Mutating a nanobody against a GAF domain-containing protein

The target was a GAF domain-containing protein from the FCB group.

Target sequence: MAEKPMYREMMTDLERTVSEGGTAEEVLKAVCDYLCREHPECDWAGYYLVDPSAEGELFLGPYAGAPTEHDRIRFGEGVCGQAASGLKTFLVDDVAEEDNYLSCSPEVRSEIVVPVFHEGVLAGEIDLDSHHISGFGPEDGEFLEWLAGLTAEFADRARKGEGGS

Starting nanobody, numbered sequentially along the chain: QVQLQESGGGLVQAGGSLRLSCAASGRISENLSMGWFRQAPGKEREFVAAVGSFLGITYNADSVKGRFTISRDNAKNTVSLQMNSLKPEDTAVYYCAAGNRLSRSISLYDYWGQGTQVTVSS

Backbone model:
Amino acid sequence: MAEKPMYREMMTDLERTVSEGGTAEEVLKAVCDYLCREHPECDWAGYYLVDPSAEGELFLGPYAGAPTEHDRIRFGEGVCGQAASGLKTFLVDDVAEEDNYLSCSPEVRSEIVVPVFHEGVLAGEIDLDSHHISGFGPEDGEFLEWLAGLTAEFADRARKGEGGS
Amino acid sequence: QVQLQESGGGLVQAGGSLRLSCAASGRISENLSMGWFRQAPGKEREFVAAVGSFLGITYNADSVKGRFTISRDNAKNTVSLQMNSLKPEDTAVYYCAAGNRLSRSISLYDYWGQGTQVTVSS
């Protein structure tokens, strides 16, 4: 209950962020920057995008936070890969308890990954990391599922190479 | 395990209103997102509206935005669709659906009702 006003404010701000436009990559980057700035548990936010020429792979799109060495992820690998292959949201309360986890940095303790669908086709995923155990809850899942819908067209354009496409 | 039953369909004149209701039965989890889809004759089933279980976040299809309002009552295990300013092109069978996540994508809904007919005459 106390969290509802925070999510409503973020939704309003994110709708404005998306409507102000730019390239697909610029919009997704602005979304990631916003999440890391305004979500109290979000220490890293990024989009992993489905490679249109290799559907079994995700590549790192726009992000905010520390650099990561995982710039490509295969379906089934780690939390993002499992979200892609399972087509569902993954909420991981403690990454140390996860058997199939791709470590991004030693500070990451929890993670949430939400698939992004555009017109019924998987376009990518939103991935948030926290330095706290249980940094995210089921409310974050619903919020990010909403955000996935808001940004789906941009994720699809970004993975396909906006502009000349 | 989850059964959905729609009600409230019928015949209405253009400009009129209807309220659809969907009763969920079985072992209903508060975690299920619920929504409405519709199918006009000769067309594919299309998204109308959805509502989440945790925050009550809603989606509406562009074609119904401002005219249709989805709401849910967890105490009664129901989801409703208030349909105002109805047009002949809203004529369709309306299906209640439930799934594990809030989405516009039909493929992400696992449980379906049998549908209720809405007919809007001009």
């Amino acid at each position: 209950m106390a969290e509802k006003p925070m999510y409503r404010e973020m939704m309003t701000d994110l709708e404005r962020t998306v409507s102000e436009g730019g390239t697909a990559e610029e919009v997704l980057k602005a979304v990631c920057d916003y999440l890391c700035r305004e979500h109290p548990e979000c220490d890293w936010a990024g989009y992993y995008l489905v490679d249109p020429s290799a559907e079994g792979e995700l590549f790192l799109g726009p992000y905010a936070g520390a650099p990561t060495e995982h710039d490509r992820i295969r379906f089934g690998e780690g939390v993002c890969g499992q979200a892609a292959s399972g087509l569902k949201t993954f909420l991981v309360d403690d990454v140390a308890e996860e058997d199939n986890y791709l470590s991004c940095s030693p500070e990451v303790r929890s993670e949430i990954v939400v698939p992004v669908f555009h017109e019924g086709v998987l376009a990518g995923e939103i991935d948030l990391d926290s330095h706290h155990i249980s940094g995210f809850g089921p409310e974050d899942g619903e919020f990010l599922e909403w955000l996935a819908g808001l940004t789906a067209e941009f994720a699809d354009r970004a993975r396909k190479g906006e502009g000349g496409s | 395990q989850v059964q959905l039953q729609e009600s409230g369909g019928g015949l209405v004149q253009a400009g009129g209103s209807l309220r659809l209701s969907c009763a969920a039965s079985g072992r209903i989890s508060e975690n299920l997102s619920m929504g409405w889809f519709r199918q006009a004759p000769g067309k594919e089933r299309e998204f109308v509206a959805a509502v989440g279980s945790f925050l009550g976040i809603t989606y509406n299809a562009d074609s119904v935005k401002g005219r249709f309002t989805i709401s849910r009552d967890n105490a009664k295990n129901t989801v409703s669709l208030q349909m105002n300013s109805l047009k002949p092109e809203d004529t369709a069978v309306y299906y209640c659906a439930a799934g594990n996540r809030l989405s516009r994508s039909i493929s992400l809904y696992d449980y379906w009702g049998q549908g209720t007919q809405v007919t809007v005459s001009s």

All structures and binding effects described here came from computation rather than measurement.

The first variant put alanine in place of the nanobody's Ser53 in CDR2, and phenylalanine in place of Leu102 and aspartate in place of Arg104 in CDR3. It was predicted to bind more tightly and became the working design. Positions 53 and 102 kept their backbone hydrogen bonds to the target's Glu142 and Glu145, respectively, while Asp104 made no lasting contact. Phe102 also settled against the target's helical Glu142, Glu145 and Trp146. That added packing was a plausible source of the gain, though no mutation was tested alone.

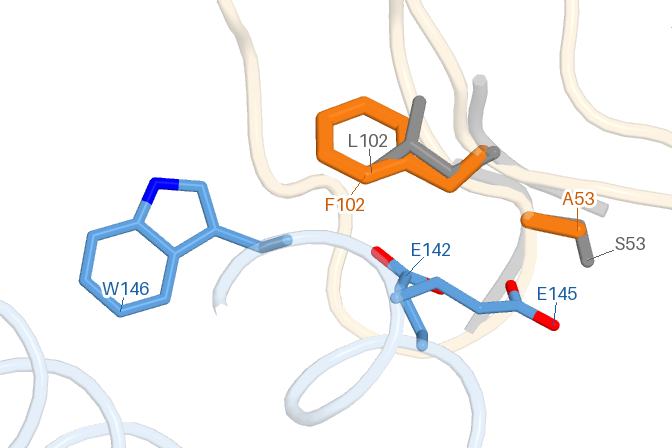
Phe102 and Ala53 near the target's Glu142, Glu145 and Trp146, with old side chains gray, new ones orange and target residues blue. Each close-up shows one of several predicted models, with close polar atoms joined by dashes; the text follows the consensus of the predictions, so the two can differ.

Arginine in place of Leu55, in CDR2, was strongly disfavored by the calculation. Leucine had rested against the target's Tyr7, Glu139 and Glu142, with a backbone hydrogen bond to Glu142, whereas the variant could not be placed reliably. Despite the nearby glutamates, this spot seemed to suit a compact nonpolar group better than a long, charged one.

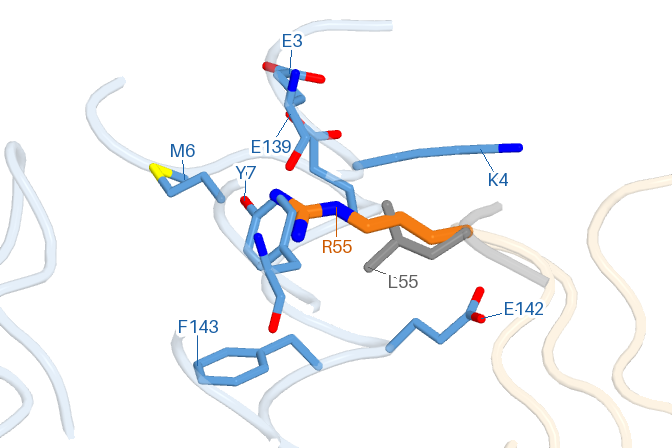
Arg55 overlaid on the earlier pose, near the target's Tyr7, Glu139 and Glu142.

Tyrosine in place of Leu55, together with arginine in place of Ser105 in CDR3, was predicted to bind far more weakly. Ser105 had only grazed the target's Phe117, and no dependable binding geometry emerged. A bulky ring may have fitted leucine's niche poorly, but the arginine could also have contributed.

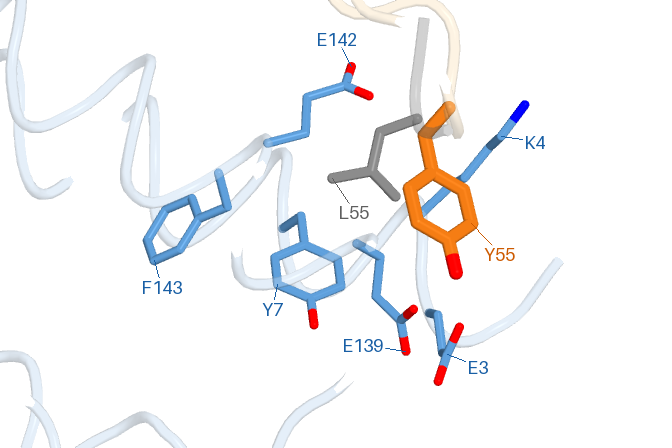
Tyr55 overlaid on the earlier pose, near the target's Lys4, Tyr7 and Glu139.

Two CDR3 mutations, methionine in place of Arg101 and tryptophan in place of Leu108, were computed to be very unfavorable. Arg101 had lain against the target's Glu145, and Leu108 against Phe117 on a target strand. The variant's position was uncertain, so crowding by the large tryptophan remained only a guess.

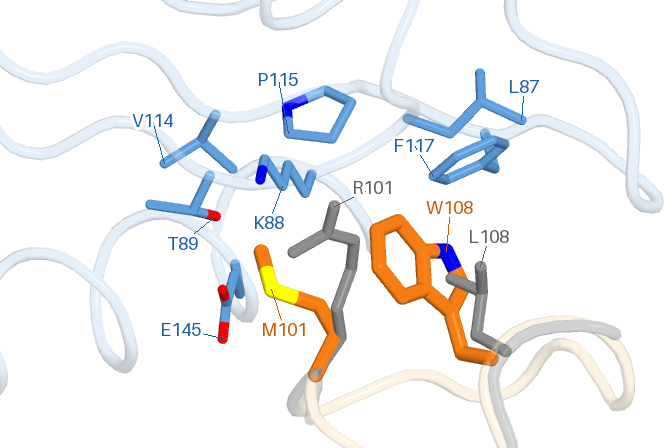
Met101 and Trp108 overlaid on the earlier pose, near the target's Phe117 and Glu145.

A variant with methionine in place of Leu55, aspartate in place of Ser107 and isoleucine in place of Leu108 was predicted to bind more weakly. Met55 retained leucine's contacts and, like the nanobody's Ile57, now reached the target's Phe143. In CDR3, however, Ile108 only brushed the target's Phe117, and Asp107 gained just a glancing contact with its Gly120. Looser packing on Phe117, or the added negative charge near an acidic target, may have outweighed the new contacts.

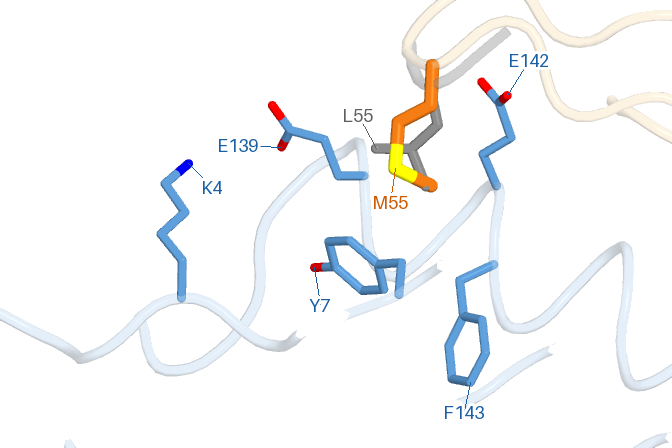
Met55 among the target's Tyr7, Glu139, Glu142 and Phe143.

Serine in place of Gly56, with aspartate in place of both Phe102 and Ser105, was heavily disfavored by the calculation. Gly56 had made a backbone hydrogen bond to the target's Glu142, and Phe102 had covered Glu142, Glu145 and Trp146. No reliable complex was obtained. Swapping that ring for a carboxylate beside two glutamates probably both removed packing and introduced repulsion.

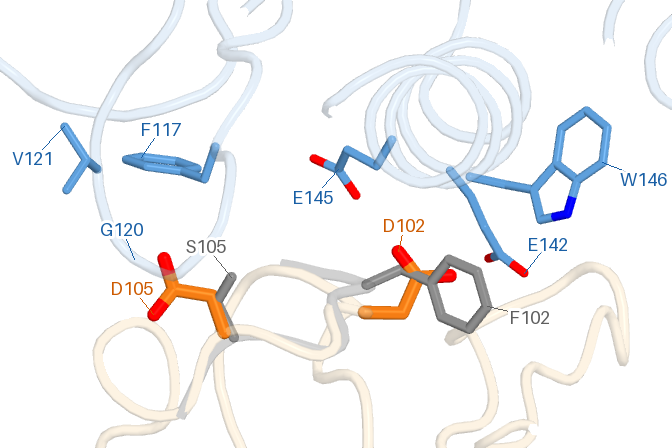
Asp102 and Asp105 overlaid on the earlier pose, near the target's Phe117, Glu142, Glu145 and Trp146.

Tryptophan in place of Phe54 in CDR2, plus serine in place of Arg101, was predicted to bind much more tightly, and both were carried forward in the working design. Trp54 lay on the target's Pro138 and Glu139 and kept the backbone hydrogen bond to Glu142, just as phenylalanine had. Ser101 only skimmed the target's Thr89 and Glu145, giving up arginine's packing. These contacts did not explain the gain, although the broader indole may have covered the proline better.

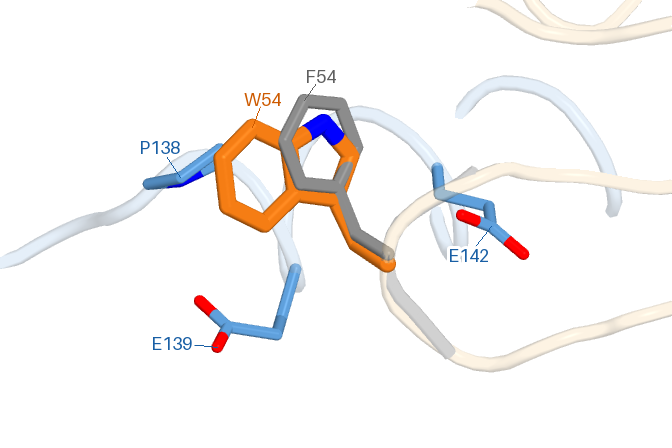
Trp54 beside the target's Pro138, Glu139 and Glu142.

Proline in place of Gly52 and valine in place of Ile57, both in CDR2, were computed to be highly unfavorable. Gly52 had sat at the edge of the target's Glu142, while Ile57 had bonded to that residue through its backbone and nestled against it, Met11 and Trp146. The variant had no trustworthy placement. Proline might have distorted the loop, and valine offered less nonpolar surface.

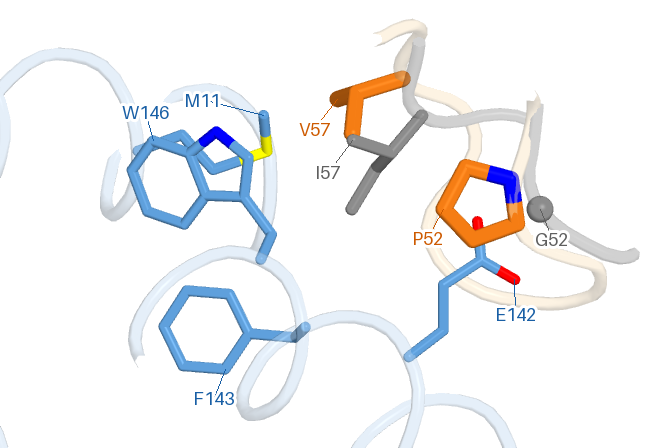
Val57 and Pro52 overlaid on the earlier pose, near the target's Met11, Glu142 and Trp146.

Proline in place of Gly52 was then paired with leucine in place of Ile57, and this variant was predicted to bind far more weakly. Its placement was again uncertain, even though leucine preserved isoleucine's size. Suspicion fell on the shared proline, but a need for isoleucine's exact shape could not be excluded.

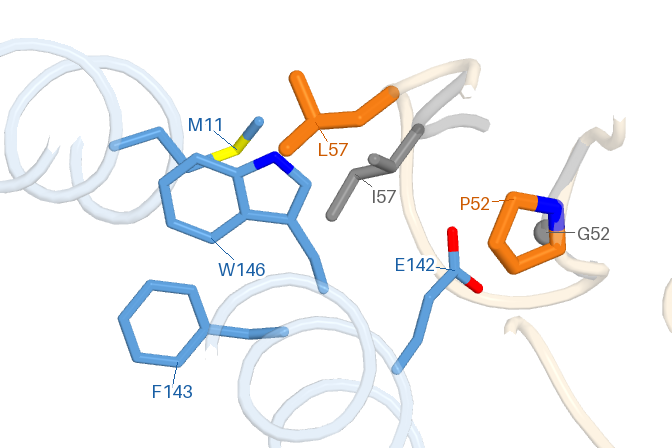
Leu57 and Pro52 overlaid on the earlier pose, near the target's Met11, Glu142 and Trp146.

Glycine in place of Ser101 and proline in place of Phe102 were strongly disfavored by the calculation, which found no convincing arrangement. Ser101 had contributed little contact, but Phe102 had supplied packing and a backbone hydrogen bond to the target's Glu145. Proline lacks both an aromatic ring and a backbone NH, so it may have undone both interactions.

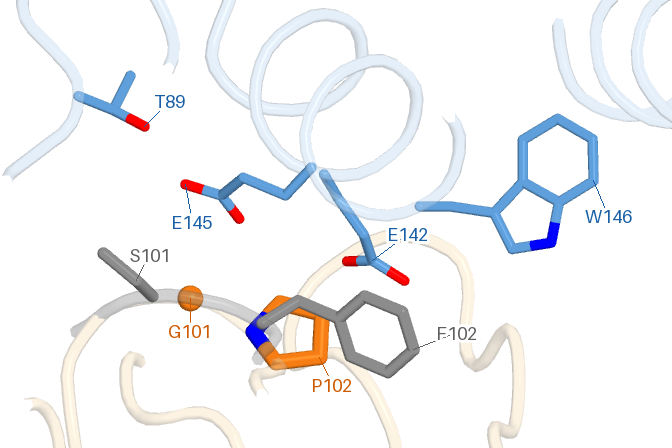
Pro102 and Gly101 overlaid on the earlier pose, near the target's Thr89, Glu145 and Trp146.

With asparagine in place of Gly52 and lysine in place of Phe102, the nanobody was predicted to bind much more weakly. Its pose shifted, Asn52 pressed against the target's Glu142, and the nanobody's Gly56 and Ile57 lost their backbone hydrogen bonds to that glutamate. Lys102 made only faint contact with the target's Glu145. A side chain at 52 may have intruded on Glu142, and a complementary charge at 102 did not rescue the variant.

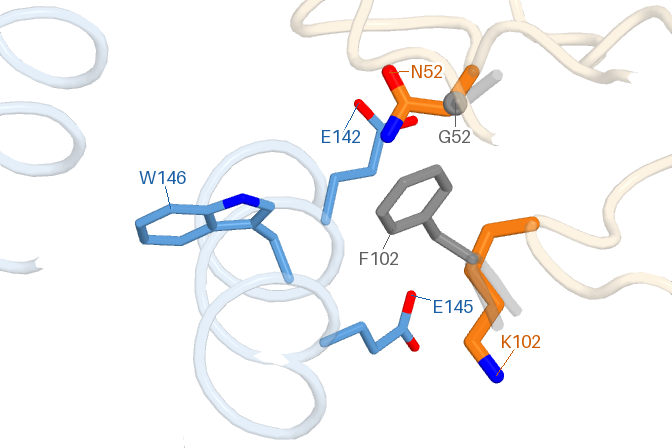
Lys102 and Asn52 near the target's Glu142, Glu145 and Trp146.

Isoleucine in place of Gly52, alanine in place of Ser101 and leucine in place of Phe102 were together computed to be very unfavorable. No reliable pose was found. Leucine had been tolerated at 102 in the starting design, which suggested that added bulk at 52, beside the target's Glu142, was part of the trouble.

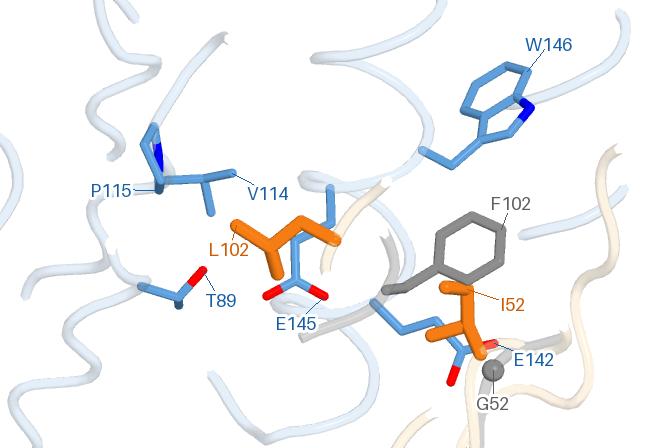
Leu102 and Ile52 overlaid on the earlier pose, near the target's Glu142, Glu145 and Trp146.

Phenylalanine in place of Trp54, combined with asparagine in place of Phe102, was predicted to bind far more weakly. In a displaced pose, Phe54 kept its contact with the target's Pro138 and its backbone bond to Glu142, but no longer lay against Glu139. Asn102 only grazed the target's Glu142, Glu145 and Trp146 and lost the backbone bond to Glu145. Both smaller side chains appeared to cover the helix less well.

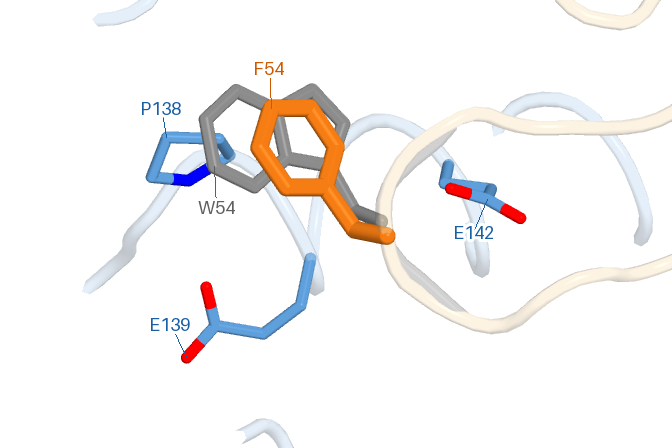
Phe54 beside the target's Pro138, Glu139 and Glu142.

Glycine in place of Ala53 and phenylalanine in place of Leu55 were sharply disfavored by the calculation. Gly53 kept its backbone bond to the target's Glu142. Phe55 gained packing with the target's Lys4 and Met11, left Phe143, and traded a backbone bond to Lys4 for one to Arg8. Although the nanobody's Ser105 now met the target's Phe117, Gly56 and Ile57 lost their bonds to Glu142. The larger ring, or the more flexible glycine, may have pulled CDR2 out of alignment.

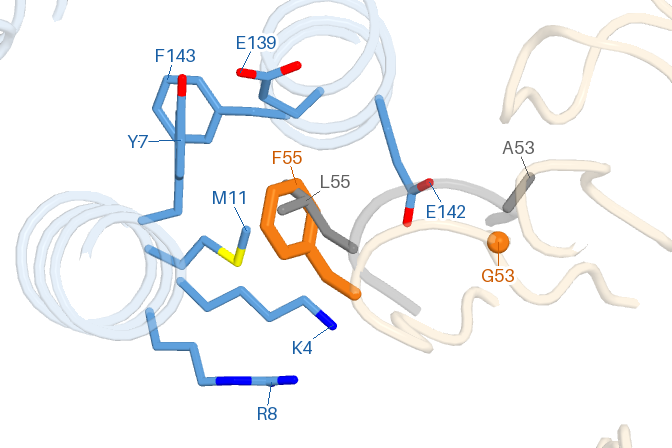
Phe55 and Gly53 near the target's Lys4, Tyr7, Arg8, Met11 and Glu142.

Threonine in place of Ile57, valine in place of Ser101 and leucine in place of Phe102 gave a variant predicted to bind much more weakly. The pose moved, and Thr57 lost contact with the target's Met11 and the backbone bond to Glu142. Val101 leaned on the target's Lys88 and Glu145, while Leu102 retained only its backbone bond to Glu145. Shrinking both nonpolar side chains that met the target's Trp146 probably cost more than valine added.

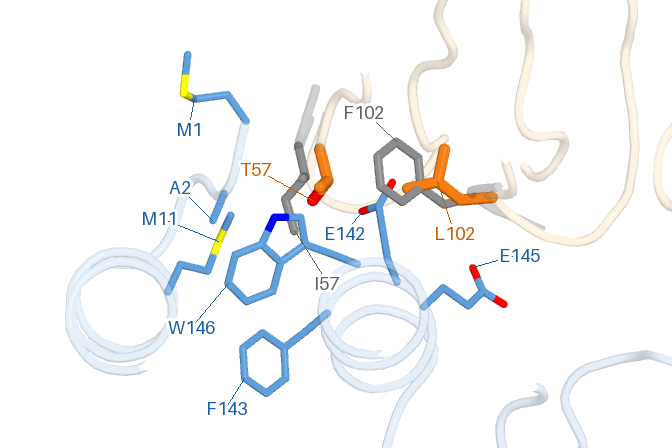
Thr57 and Leu102 near the target's Met11, Glu142, Glu145 and Trp146.

Tyrosine in place of Leu55 with arginine in place of Gly56 was computed to be strongly unfavorable. Both original residues had bonded to the target's Glu142 through their backbones, and the variant could not be positioned with any certainty. This stretch of CDR2 seemed to have little tolerance for extra bulk.

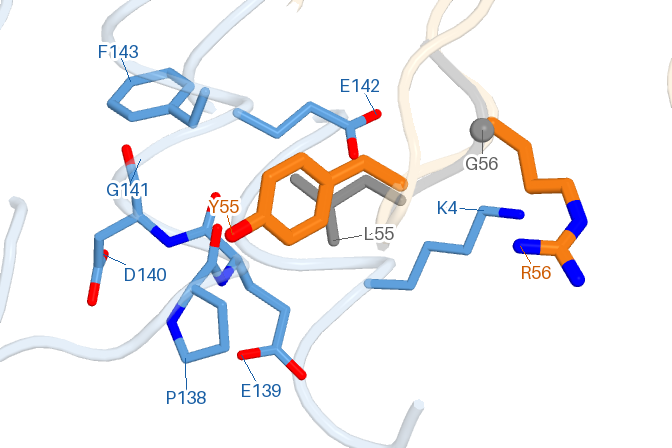
Tyr55 and Arg56 overlaid on the earlier pose, near the target's Lys4, Glu139 and Glu142.

Valine in place of Ser105 was predicted to bind more tightly and joined the working design. Serine had made no persistent contact in the preceding working design, whereas valine sat against the target's Phe117, which the nanobody's Leu108 also touched. As a lone mutation, it could take the credit, most likely for adding nonpolar surface against an aromatic ring.

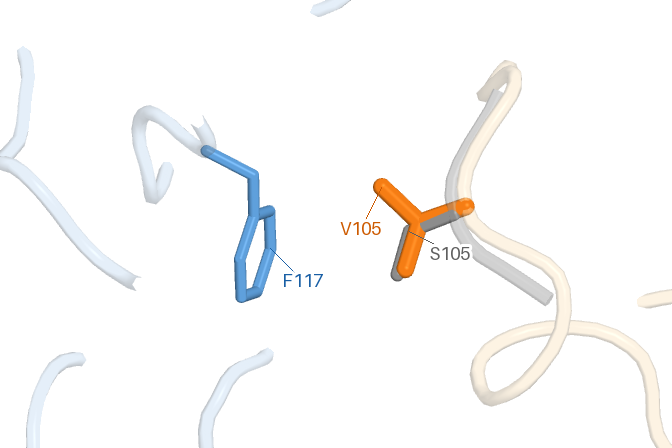
Val105 beside the target's Phe117.

Leucine in place of Gly52, along with aspartate in place of Leu108, was predicted to bind far more weakly, with no dependable pose. Leucine may have crowded the target's Glu142, while aspartate put a charge where a nonpolar side chain had met its Phe117. Either could have been responsible.

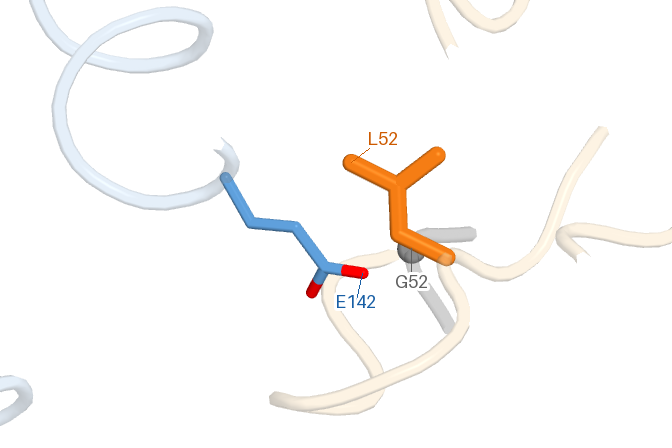
Leu52 beside the target's Glu142.

The best design overall carried Ala53, Trp54, Ser101, Phe102, Asp104 and Val105. It was predicted to bind much more tightly than the starting nanobody, and its interface was modelled with confidence.

Final sequence: QVQLQESGGGLVQAGGSLRLSCAASGRISENLSMGWFRQAPGKEREFVAAVGAWLGITYNADSVKGRFTISRDNAKNTVSLQMNSLKPEDTAVYYCAAGNSFSDVISLYDYWGQGTQVTVSS

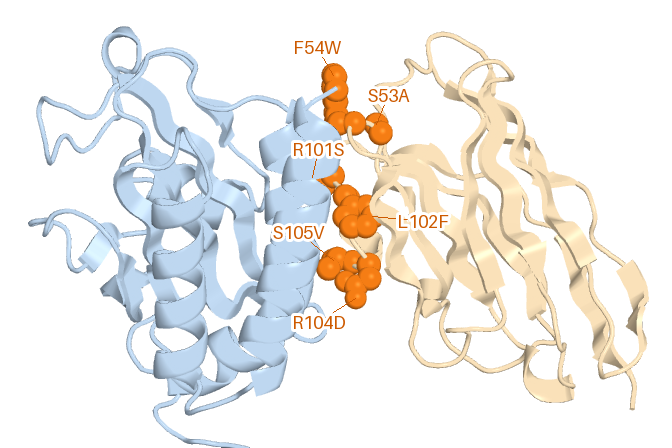
The whole final complex, with the target pale blue, the nanobody pale orange and side chains that differ from the start as orange spheres.

For this target, the predictions favored a CDR2 whose backbone, from 53 through 57, hydrogen-bonded to the target's Glu142, with glycine retained at 52 and 56. Around that anchor they favored nonpolar side chains of the right shape: tryptophan at 54 on the target's Pro138 and Glu139, leucine at 55 against its Tyr7 and Phe143, and isoleucine at 57 against its Met11 and Trp146. In CDR3, they favored phenylalanine at 102 across the target's Glu142, Glu145 and Trp146, with a backbone bond to Glu145, and valine at 105 and leucine at 108 on its Phe117. A small serine sufficed at 101.

The calculations argued against any side chain at 52, arginine or aromatic rings at 55, smaller or charged residues at 102, and replacing Leu108. Most of these mutations came in combinations, so their individual effects remained inferences. Although the target's site was rich in glutamate, no variant that added a positive charge was favored, and the predictions pointed instead to backbone hydrogen bonds surrounded by close nonpolar packing.